# Fitting an antibody to the helices of an HPt domain

How can antibody loops grip a helical surface where oily side chains lie among acids and bases? Covering nonpolar surface is generally favorable, but burying a charge without a partner is costly. The target posing this problem is an HPt domain-containing protein, and the binder is an antibody Fv.

Target sequence: MPGISHLDQAATQELRNIMGNEFALLVQTFIRDSAQRIEAIRSAVTGVDADALRRAAHSFKGSAGNMGAPRLAELCRSLEELGRVGDATSAFPLIDELVIEYGAVERELTALLR

Starting design: VH: EVKLEESGAELVRPGASVTLSCAASGYKFLLYDIHWVKQPPVGGLEWIGTLLPALDTTAYNQNFKGRATLTADKSSSTAYMELRSLTSEDSAVYYCTRAYLFFLLGLGGNRFDYWGQGTSVTVSS VL: DIQMTQSPSSLSASLGGKVTITCQSSQDIYKFIGWYQHKPGKGPRLLIHYASELAPDIPSRFSGSGSGRDYSFSISNLEPEDTATYYCLQSFDDVRTFGAGTKLELK

Nothing here is measured: the structures are modelled, and every effect on binding is a computed judgment of the modelled interface. Binder residues are marked HC (heavy chain) or LC (light chain) and numbered sequentially along each chain; unmarked residues are the target's. Each round modifies the current lead, initially the starting design.

## Round 1

Problem: What does HC p.Tyr100Ile with LC p.Phe32Tyr + p.Glu53Asp + p.Phe92Asp do? HC Tyr100 grazes Leu25, LC Phe32 rests against Gln36 and Arg37, LC Glu53 pairs with Arg32, and LC Phe92 covers Ala52 and Arg55.

Solution: The set is predicted to weaken binding greatly and is dropped. The variant cannot be placed reliably. Losing the ring at LC 92 may cost nonpolar contact, but no substitution can be blamed individually.

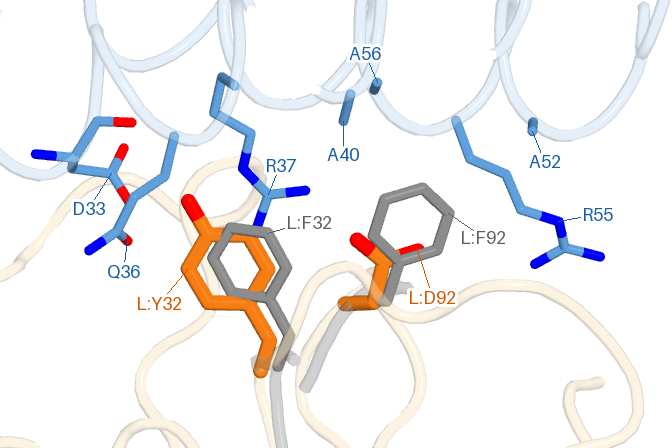
LC p.Phe32Tyr + p.Phe92Asp overlaid on the earlier pose near Gln36, Arg37, Ala52 and Arg55, with old side chains gray, new ones orange and target residues blue. Only one of the repeated predictions is pictured each time, with dashes for its possible hydrogen bonds; only those that persist from model to model count as bonds in the text.

## Round 2

Problem: HC Leu101 contacts Thr29, HC Phe103 has no steady partner, and LC Asp93 forms a salt bridge with Arg55. What follows from HC p.Leu101Phe + p.Phe103Val with LC p.Asp93Gly?

Solution: This variant is expected to be a stronger binder and becomes the current lead. HC Phe101 spans Met19, Leu25, Leu26 and Thr29, HC Val103 has no steady contact, and LC Gly93 only brushes Arg55. Wider hydrophobic coverage plausibly outweighs the lost salt bridge, though the three substitutions share the credit.

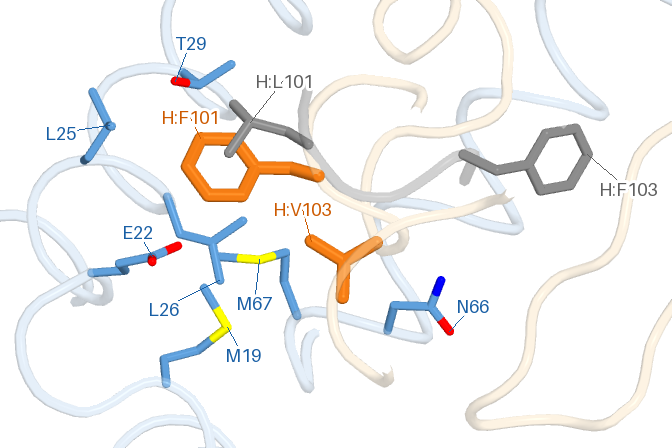
HC p.Leu101Phe + p.Phe103Val beside Met19, Leu25, Leu26, Thr29 and Asn66.

## Round 3

Problem: How does HC p.Lys28Gln + p.Gly109Leu + p.Arg111Lys fare? HC Lys28 hydrogen-bonds to the Met19 backbone, HC Gly109 has no steady partner, and HC Arg111 pairs with Asp33 while sitting near the like-charged Arg32.

Solution: Much weaker binding is predicted, so the current lead stays. HC Leu109 reaches Asp33, but HC Gln28 merely skims Ile18 and Met19, and HC Phe101 loses Leu25. HC Lys111 remains near Arg32 without the salt bridge. These losses may outweigh the added contact.

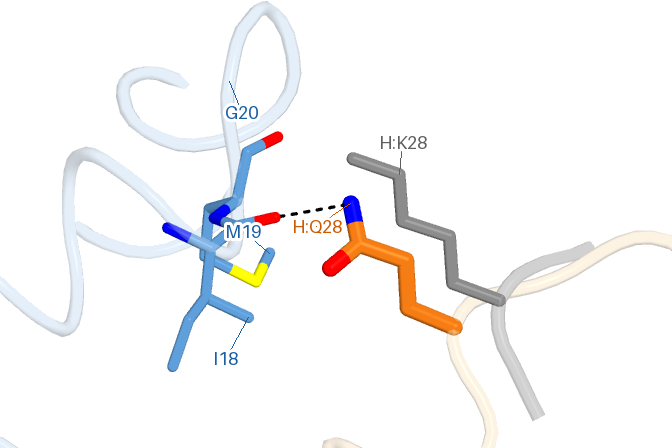
HC p.Lys28Gln beside Ile18, Met19 and Gly20.

## Round 4

Problem: In the current lead, HC Tyr32 makes no steady contact, while HC Leu55, Gly106 and Gly108 lightly touch Asn66, Ser59 and Arg37, respectively. What about HC p.Tyr32Trp + p.Leu55Thr + p.Gly106Lys + p.Gly108Arg?

Solution: The combination is expected to hurt badly and is discarded. No dependable pose emerges. Long cationic side chains in place of two glycines may crowd or stiffen the third heavy-chain loop, CDR-H3.

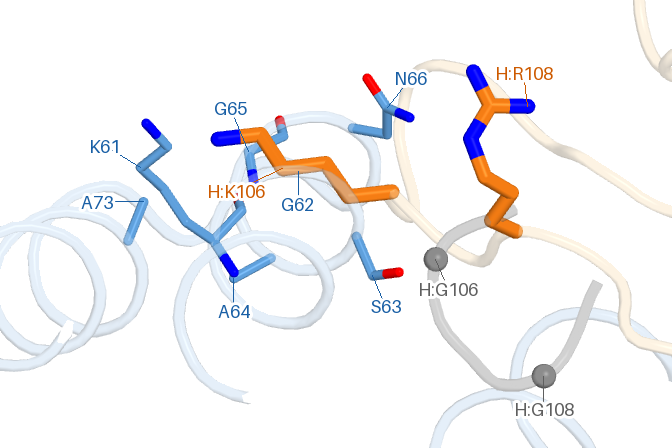
HC p.Gly106Lys + p.Gly108Arg overlaid on the earlier pose near Lys61, Gly62, Ser63 and Asn66.

## Round 5

Problem: HC Phe102 has no steady target contact in the current lead. What does the extra hydroxyl of HC p.Phe102Tyr do?

Solution: It is predicted to be very harmful and is not kept. HC Tyr102 finds no partner either, yet HC Phe101 loses Met19, and HC Leu107 loses its packing against Arg37 and Ser59. The effect seems indirect, perhaps through loop shape.

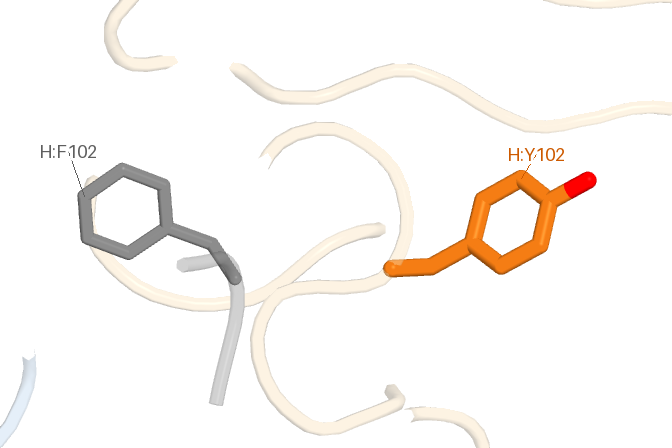
HC p.Phe102Tyr with the old binder overlaid on the new pose and no target residue close enough to draw.

## Round 6

Problem: What happens with HC p.Lys28Gln + p.Ala99Gly + p.Gly109Leu + p.Arg111Lys? HC Lys28 bonds to the Met19 backbone, HC Arg111 pairs with Asp33 near Arg32, and HC Ala99 and Gly109 lack steady contacts.

Solution: These substitutions are predicted to strengthen binding, and all four enter the current lead. HC Gln28 bonds to the Met19 backbone and leans on Glu22, and LC Phe32 gains Ala40. HC Lys111 still neighbors Arg32, HC Leu107 loses packing with Arg37, and HC Gly99 and Leu109 have no steady partners.

Only HC p.Ala99Gly separates this variant from round 3, so it makes the difference in this background. Removing a methyl at the base of CDR-H3 may let the loop accommodate the other changes.

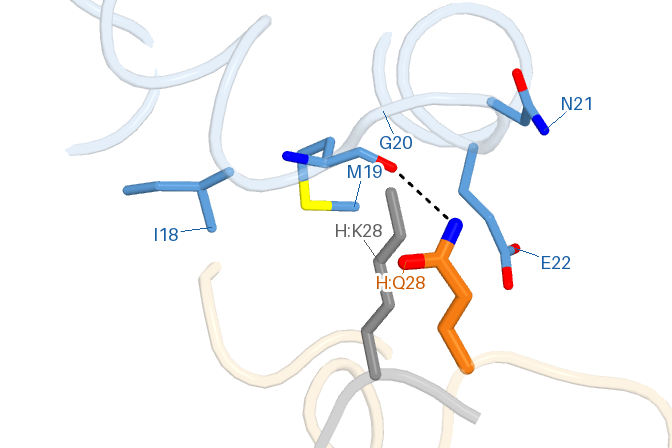
HC p.Lys28Gln beside Met19, Asn21 and Glu22.

## Round 7

Problem: HC Tyr100 now lies against Thr29 and hydrogen-bonds to Asp33. What comes of removing its side chain through HC p.Tyr100Gly?

Solution: The substitution is expected to help and joins the current lead. HC Gly100 makes no steady contact, so its own interactions cannot explain the gain. Extra room or backbone freedom may let the rest of the loop settle better.

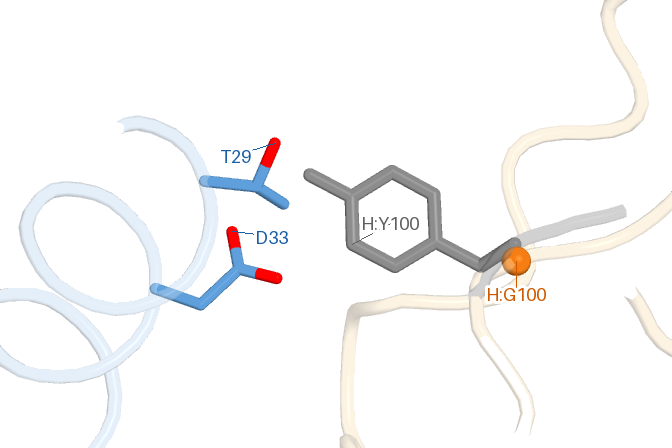
HC p.Tyr100Gly beside Thr29 and Asp33.

## Round 8

Problem: HC Phe101 covers Met19, Glu22, Leu25 and Leu26. HC Leu107 touches Ala56 and Ser59, its backbone bonding to Arg37 and Ser59. LC Tyr50 contacts Gln36 and bonds to Glu39, and LC Phe92 covers Ala52 and Arg55. What does HC p.Phe101Tyr + p.Leu107Phe with LC p.Tyr50Leu + p.Phe92Ile do?

Solution: A far weaker binder is expected, and the current lead stands. The pose is uncertain. All four sites are reshaped and the hydroxyl serving Glu39 is removed, so the cause is unresolved.

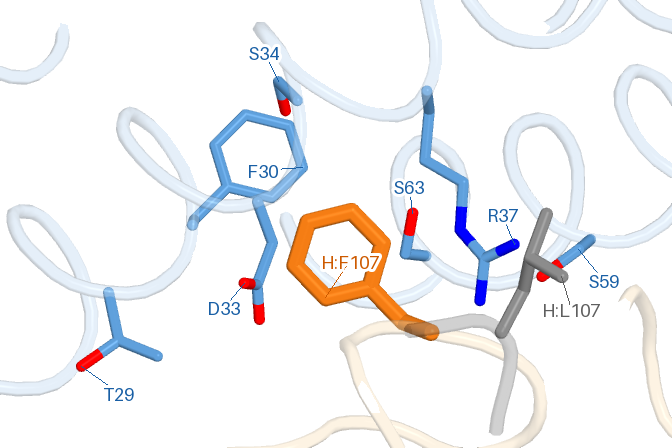
HC p.Leu107Phe near Phe30, Asp33, Arg37 and Ser59.

## Round 9

Problem: HC Gln28 bonds to the Met19 backbone, HC Leu107 sits against Ala56 and Ser59, and LC Phe32 meets Gln36 and Ala40. How does HC p.Gln28Arg + p.Leu107Glu with LC p.Phe32Tyr fare?

Solution: Binding is predicted to weaken sharply, and the set is left behind. No reliable arrangement appears. Forcing a carboxylate into a leucine's packing site is one possible cause.

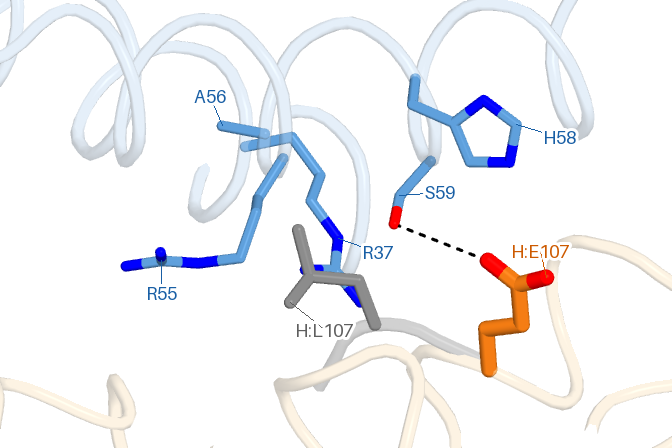
HC p.Leu107Glu near Arg37, Arg55, Ala56 and Ser59.

## Round 10

Problem: HC Leu109 now rests against Asp33 and Arg37. With both an acid and a base nearby, what does HC p.Leu109Glu do?

Solution: It is expected to hurt considerably, so leucine stays. HC Glu109 only grazes Thr29 and Asp33. LC Tyr50 gains Arg32, but LC Phe32 loses Ala40, and HC Leu107 loses Ala56 and its backbone bond to Ser59. Repulsion from Asp33 may displace the loop.

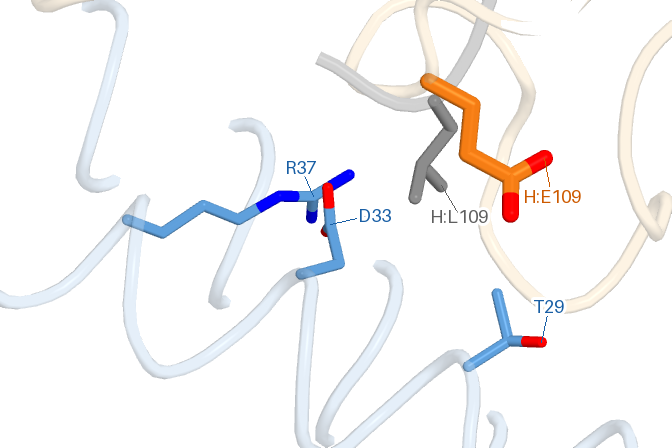
HC p.Leu109Glu beside Thr29, Asp33 and Arg37.

## Round 11

Problem: What follows from HC p.Leu105Asn with LC p.Phe32Thr + p.Asp94Gln? HC Leu105 covers Gly62, LC Phe32 meets Gln36 and Ala40, and LC Asp94 forms a salt bridge with Arg55.

Solution: The trio is predicted to be strongly harmful and is set aside. Its position on the target is unclear. Giving up two nonpolar contacts and a charge pair together probably costs too much.

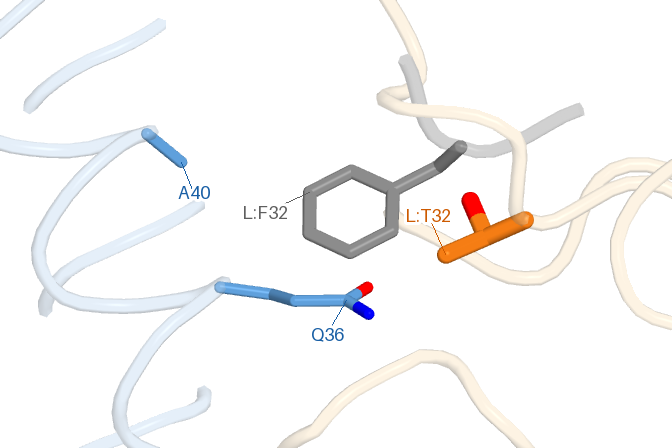
LC p.Phe32Thr beside Gln36 and Ala40.

## Round 12

Problem: HC Val103 now touches Leu26 and bonds through its backbone to Asn66. LC Tyr50 engages Gln36 and Glu39, and LC Asp94 pairs with Arg55. What about HC p.Val103Pro with LC p.Tyr50Lys + p.Asp94Phe?

Solution: The prediction is for much weaker binding, leaving the current lead unchanged. No trustworthy pose is found. Proline's constrained backbone could disturb the Asn66 bond, and phenylalanine cannot form a salt bridge.

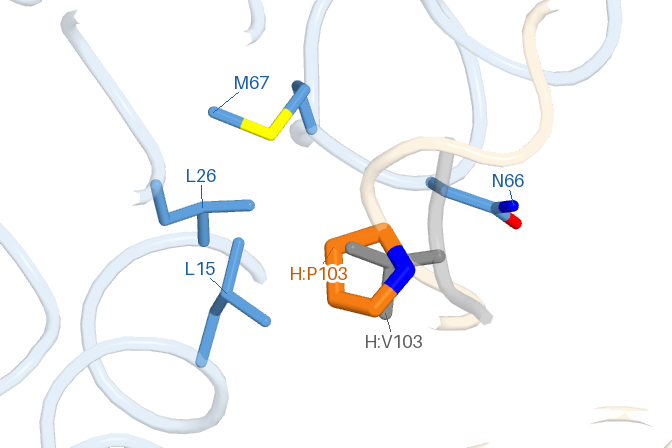
HC p.Val103Pro near Leu15, Leu26, Asn66 and Met67.

## Round 13

Problem: How does HC p.Leu31Pro with LC p.Phe32Asp + p.Tyr50Lys + p.Asp94Gln fare? HC Leu31 lies against Met19 and Glu22. LC Phe32 meets Gln36 and Ala40, LC Tyr50 engages Gln36 and Glu39, and LC Asp94 pairs with Arg55.

Solution: This is expected to be a far weaker binder and is not adopted. Its placement is unresolved. Although lysine could in principle pair with Glu39, two aromatic surfaces and the Arg55 salt bridge are sacrificed, which may dominate.

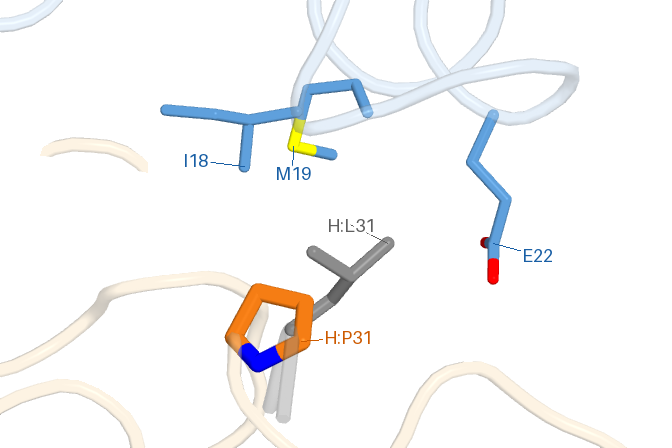
HC p.Leu31Pro overlaid on the earlier pose near Ile18, Met19 and Glu22.

## Round 14

Problem: HC Leu104 nestles among Leu26, Thr29, Phe30 and Met67, its backbone bonding to Arg37. HC Leu105 covers Gly62, and LC Phe92 covers Ala52 and Arg55. What does HC p.Leu104Pro + p.Leu105Ile with LC p.Phe92Leu do?

Solution: It is predicted to weaken binding severely and is dropped. The pose shifts: HC Pro104 just brushes Ser59 and Ser63, HC Ile105 loses contact, and HC Leu31 and Tyr32 release Glu22. LC Leu92 keeps both partners, and new LC contacts reach Asp51, Arg55 and His58. These apparently cannot replace the hydrophobic anchor.

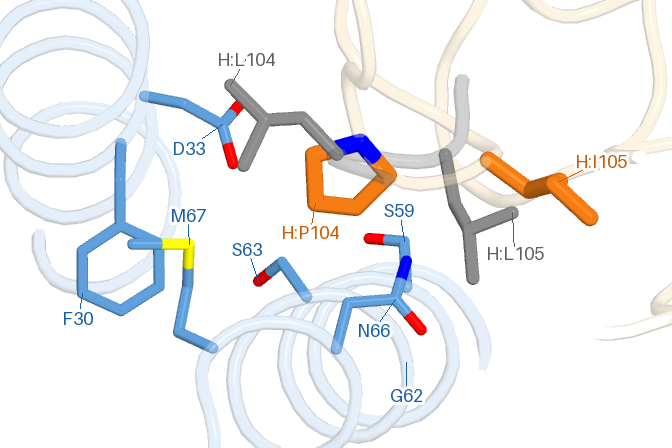
HC p.Leu104Pro + p.Leu105Ile near Phe30, Ser59, Gly62, Ser63 and Met67.

## Round 15

Problem: HC Tyr32 now touches and hydrogen-bonds to Glu22, HC Leu105 covers Gly62, LC Phe32 meets Gln36 and Ala40, and LC Asp94 pairs with Arg55. What comes of HC p.Tyr32Trp + p.Leu105Ile with LC p.Phe32Tyr + p.Asp94Asn?

Solution: Despite their conservative look, these substitutions are expected to hurt greatly, and none is kept. The binder shifts, leaving HC Trp32, HC Ile105 and LC Asn94 without steady partners. LC Tyr32 retains Gln36 and bonds to Asp33. Contacts gained elsewhere probably fail to offset a loosened hold on Met19, Glu22 and Arg55.

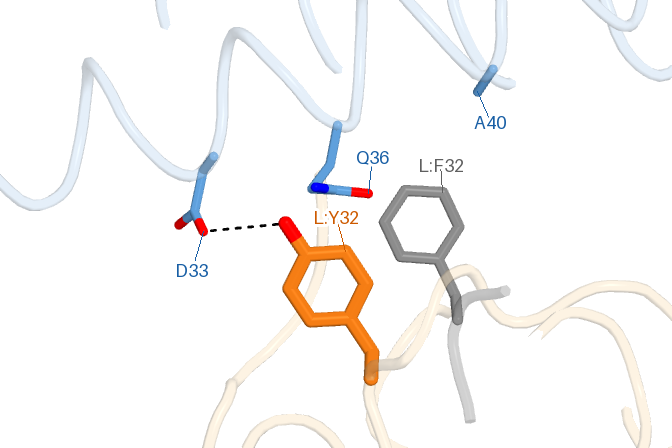
LC p.Phe32Tyr beside Asp33, Gln36 and Ala40.

## Round 16

Problem: HC Leu107 touches Ala56 and Ser59, with backbone bonds to Arg37 and Ser59. What does HC p.Leu107Asp do?

Solution: The substitution is predicted to be highly harmful, and the current lead holds. HC Asp107 makes no steady contact, HC Tyr32 and Phe101 lose packing with Glu22, and LC Tyr30 loses Ala44. Leucine's fit likely positions the backbone for its bonds, consistent with the sets carrying phenylalanine or glutamate here.

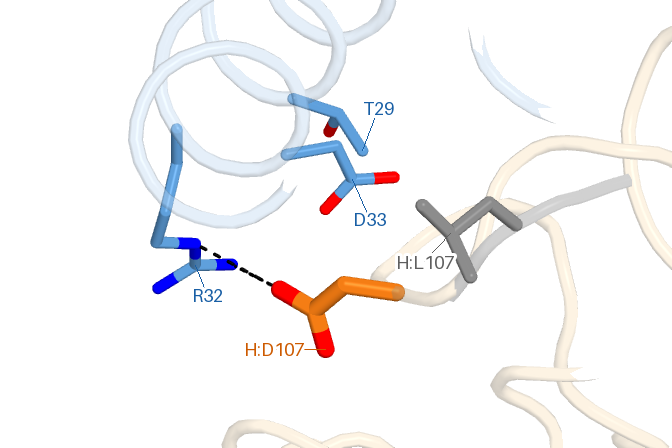
HC p.Leu107Asp near Thr29, Arg32 and Asp33, with the old binder overlaid on the new pose.

## What this target wants

The best design comes from round 7 and is predicted to bind much more strongly than the start, with a confidently modelled interface. It carries HC p.Lys28Gln + p.Ala99Gly + p.Tyr100Gly + p.Leu101Phe + p.Phe103Val + p.Gly109Leu + p.Arg111Lys and LC p.Asp93Gly.

Final design: VH: EVKLEESGAELVRPGASVTLSCAASGYQFLLYDIHWVKQPPVGGLEWIGTLLPALDTTAYNQNFKGRATLTADKSSSTAYMELRSLTSEDSAVYYCTRGGFFVLLGLGLNKFDYWGQGTSVTVSS VL: DIQMTQSPSSLSASLGGKVTITCQSSQDIYKFIGWYQHKPGKGPRLLIHYASELAPDIPSRFSGSGSGRDYSFSISNLEPEDTATYYCLQSFGDVRTFGAGTKLELK

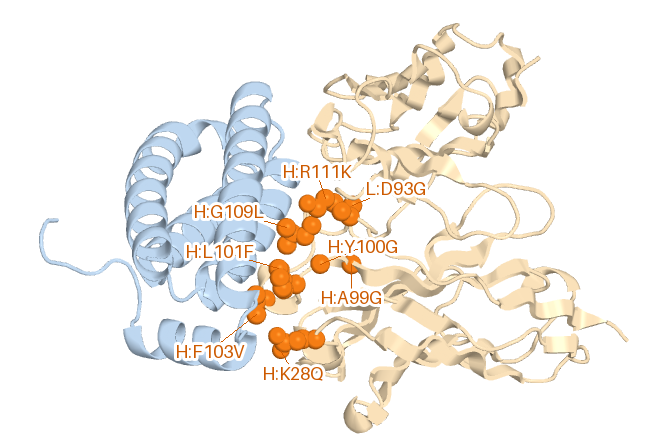
The whole final complex, with the target pale blue, the binder pale orange and side chains that differ from the start as orange spheres.

The predictions favor a hydrophobic CDR-H3 with glycines at HC 99 and 100. HC Phe101, Val103 and Leu104 cover the patch around Leu26, while HC Leu105, Leu107 and Leu109 extend the contact to Gly62, Ala56 and Arg37. Backbone hydrogen bonds reach Arg37, Ser59 and Asn66. Alongside, HC Leu31 covers Met19, and the polar HC Gln28 and Tyr32 bond to the Met19 backbone and Glu22, respectively.

The favored light chain lays aromatic rings at LC 30, 32, 50 and 92 across Gln36, Ala40 and Ala52, with LC Lys31 pairing with Glu39 and LC Asp94 with Arg55. None of these positions is tested alone, so their individual importance is less certain.

The clearest things to avoid, according to the predictions, are aspartate at HC 107, glutamate at HC 109 and tyrosine at HC 102. Prolines at contact positions, charges replacing the loop's glycines and loss of the LC 94 acid are also disfavored, though only in combination with other substitutions.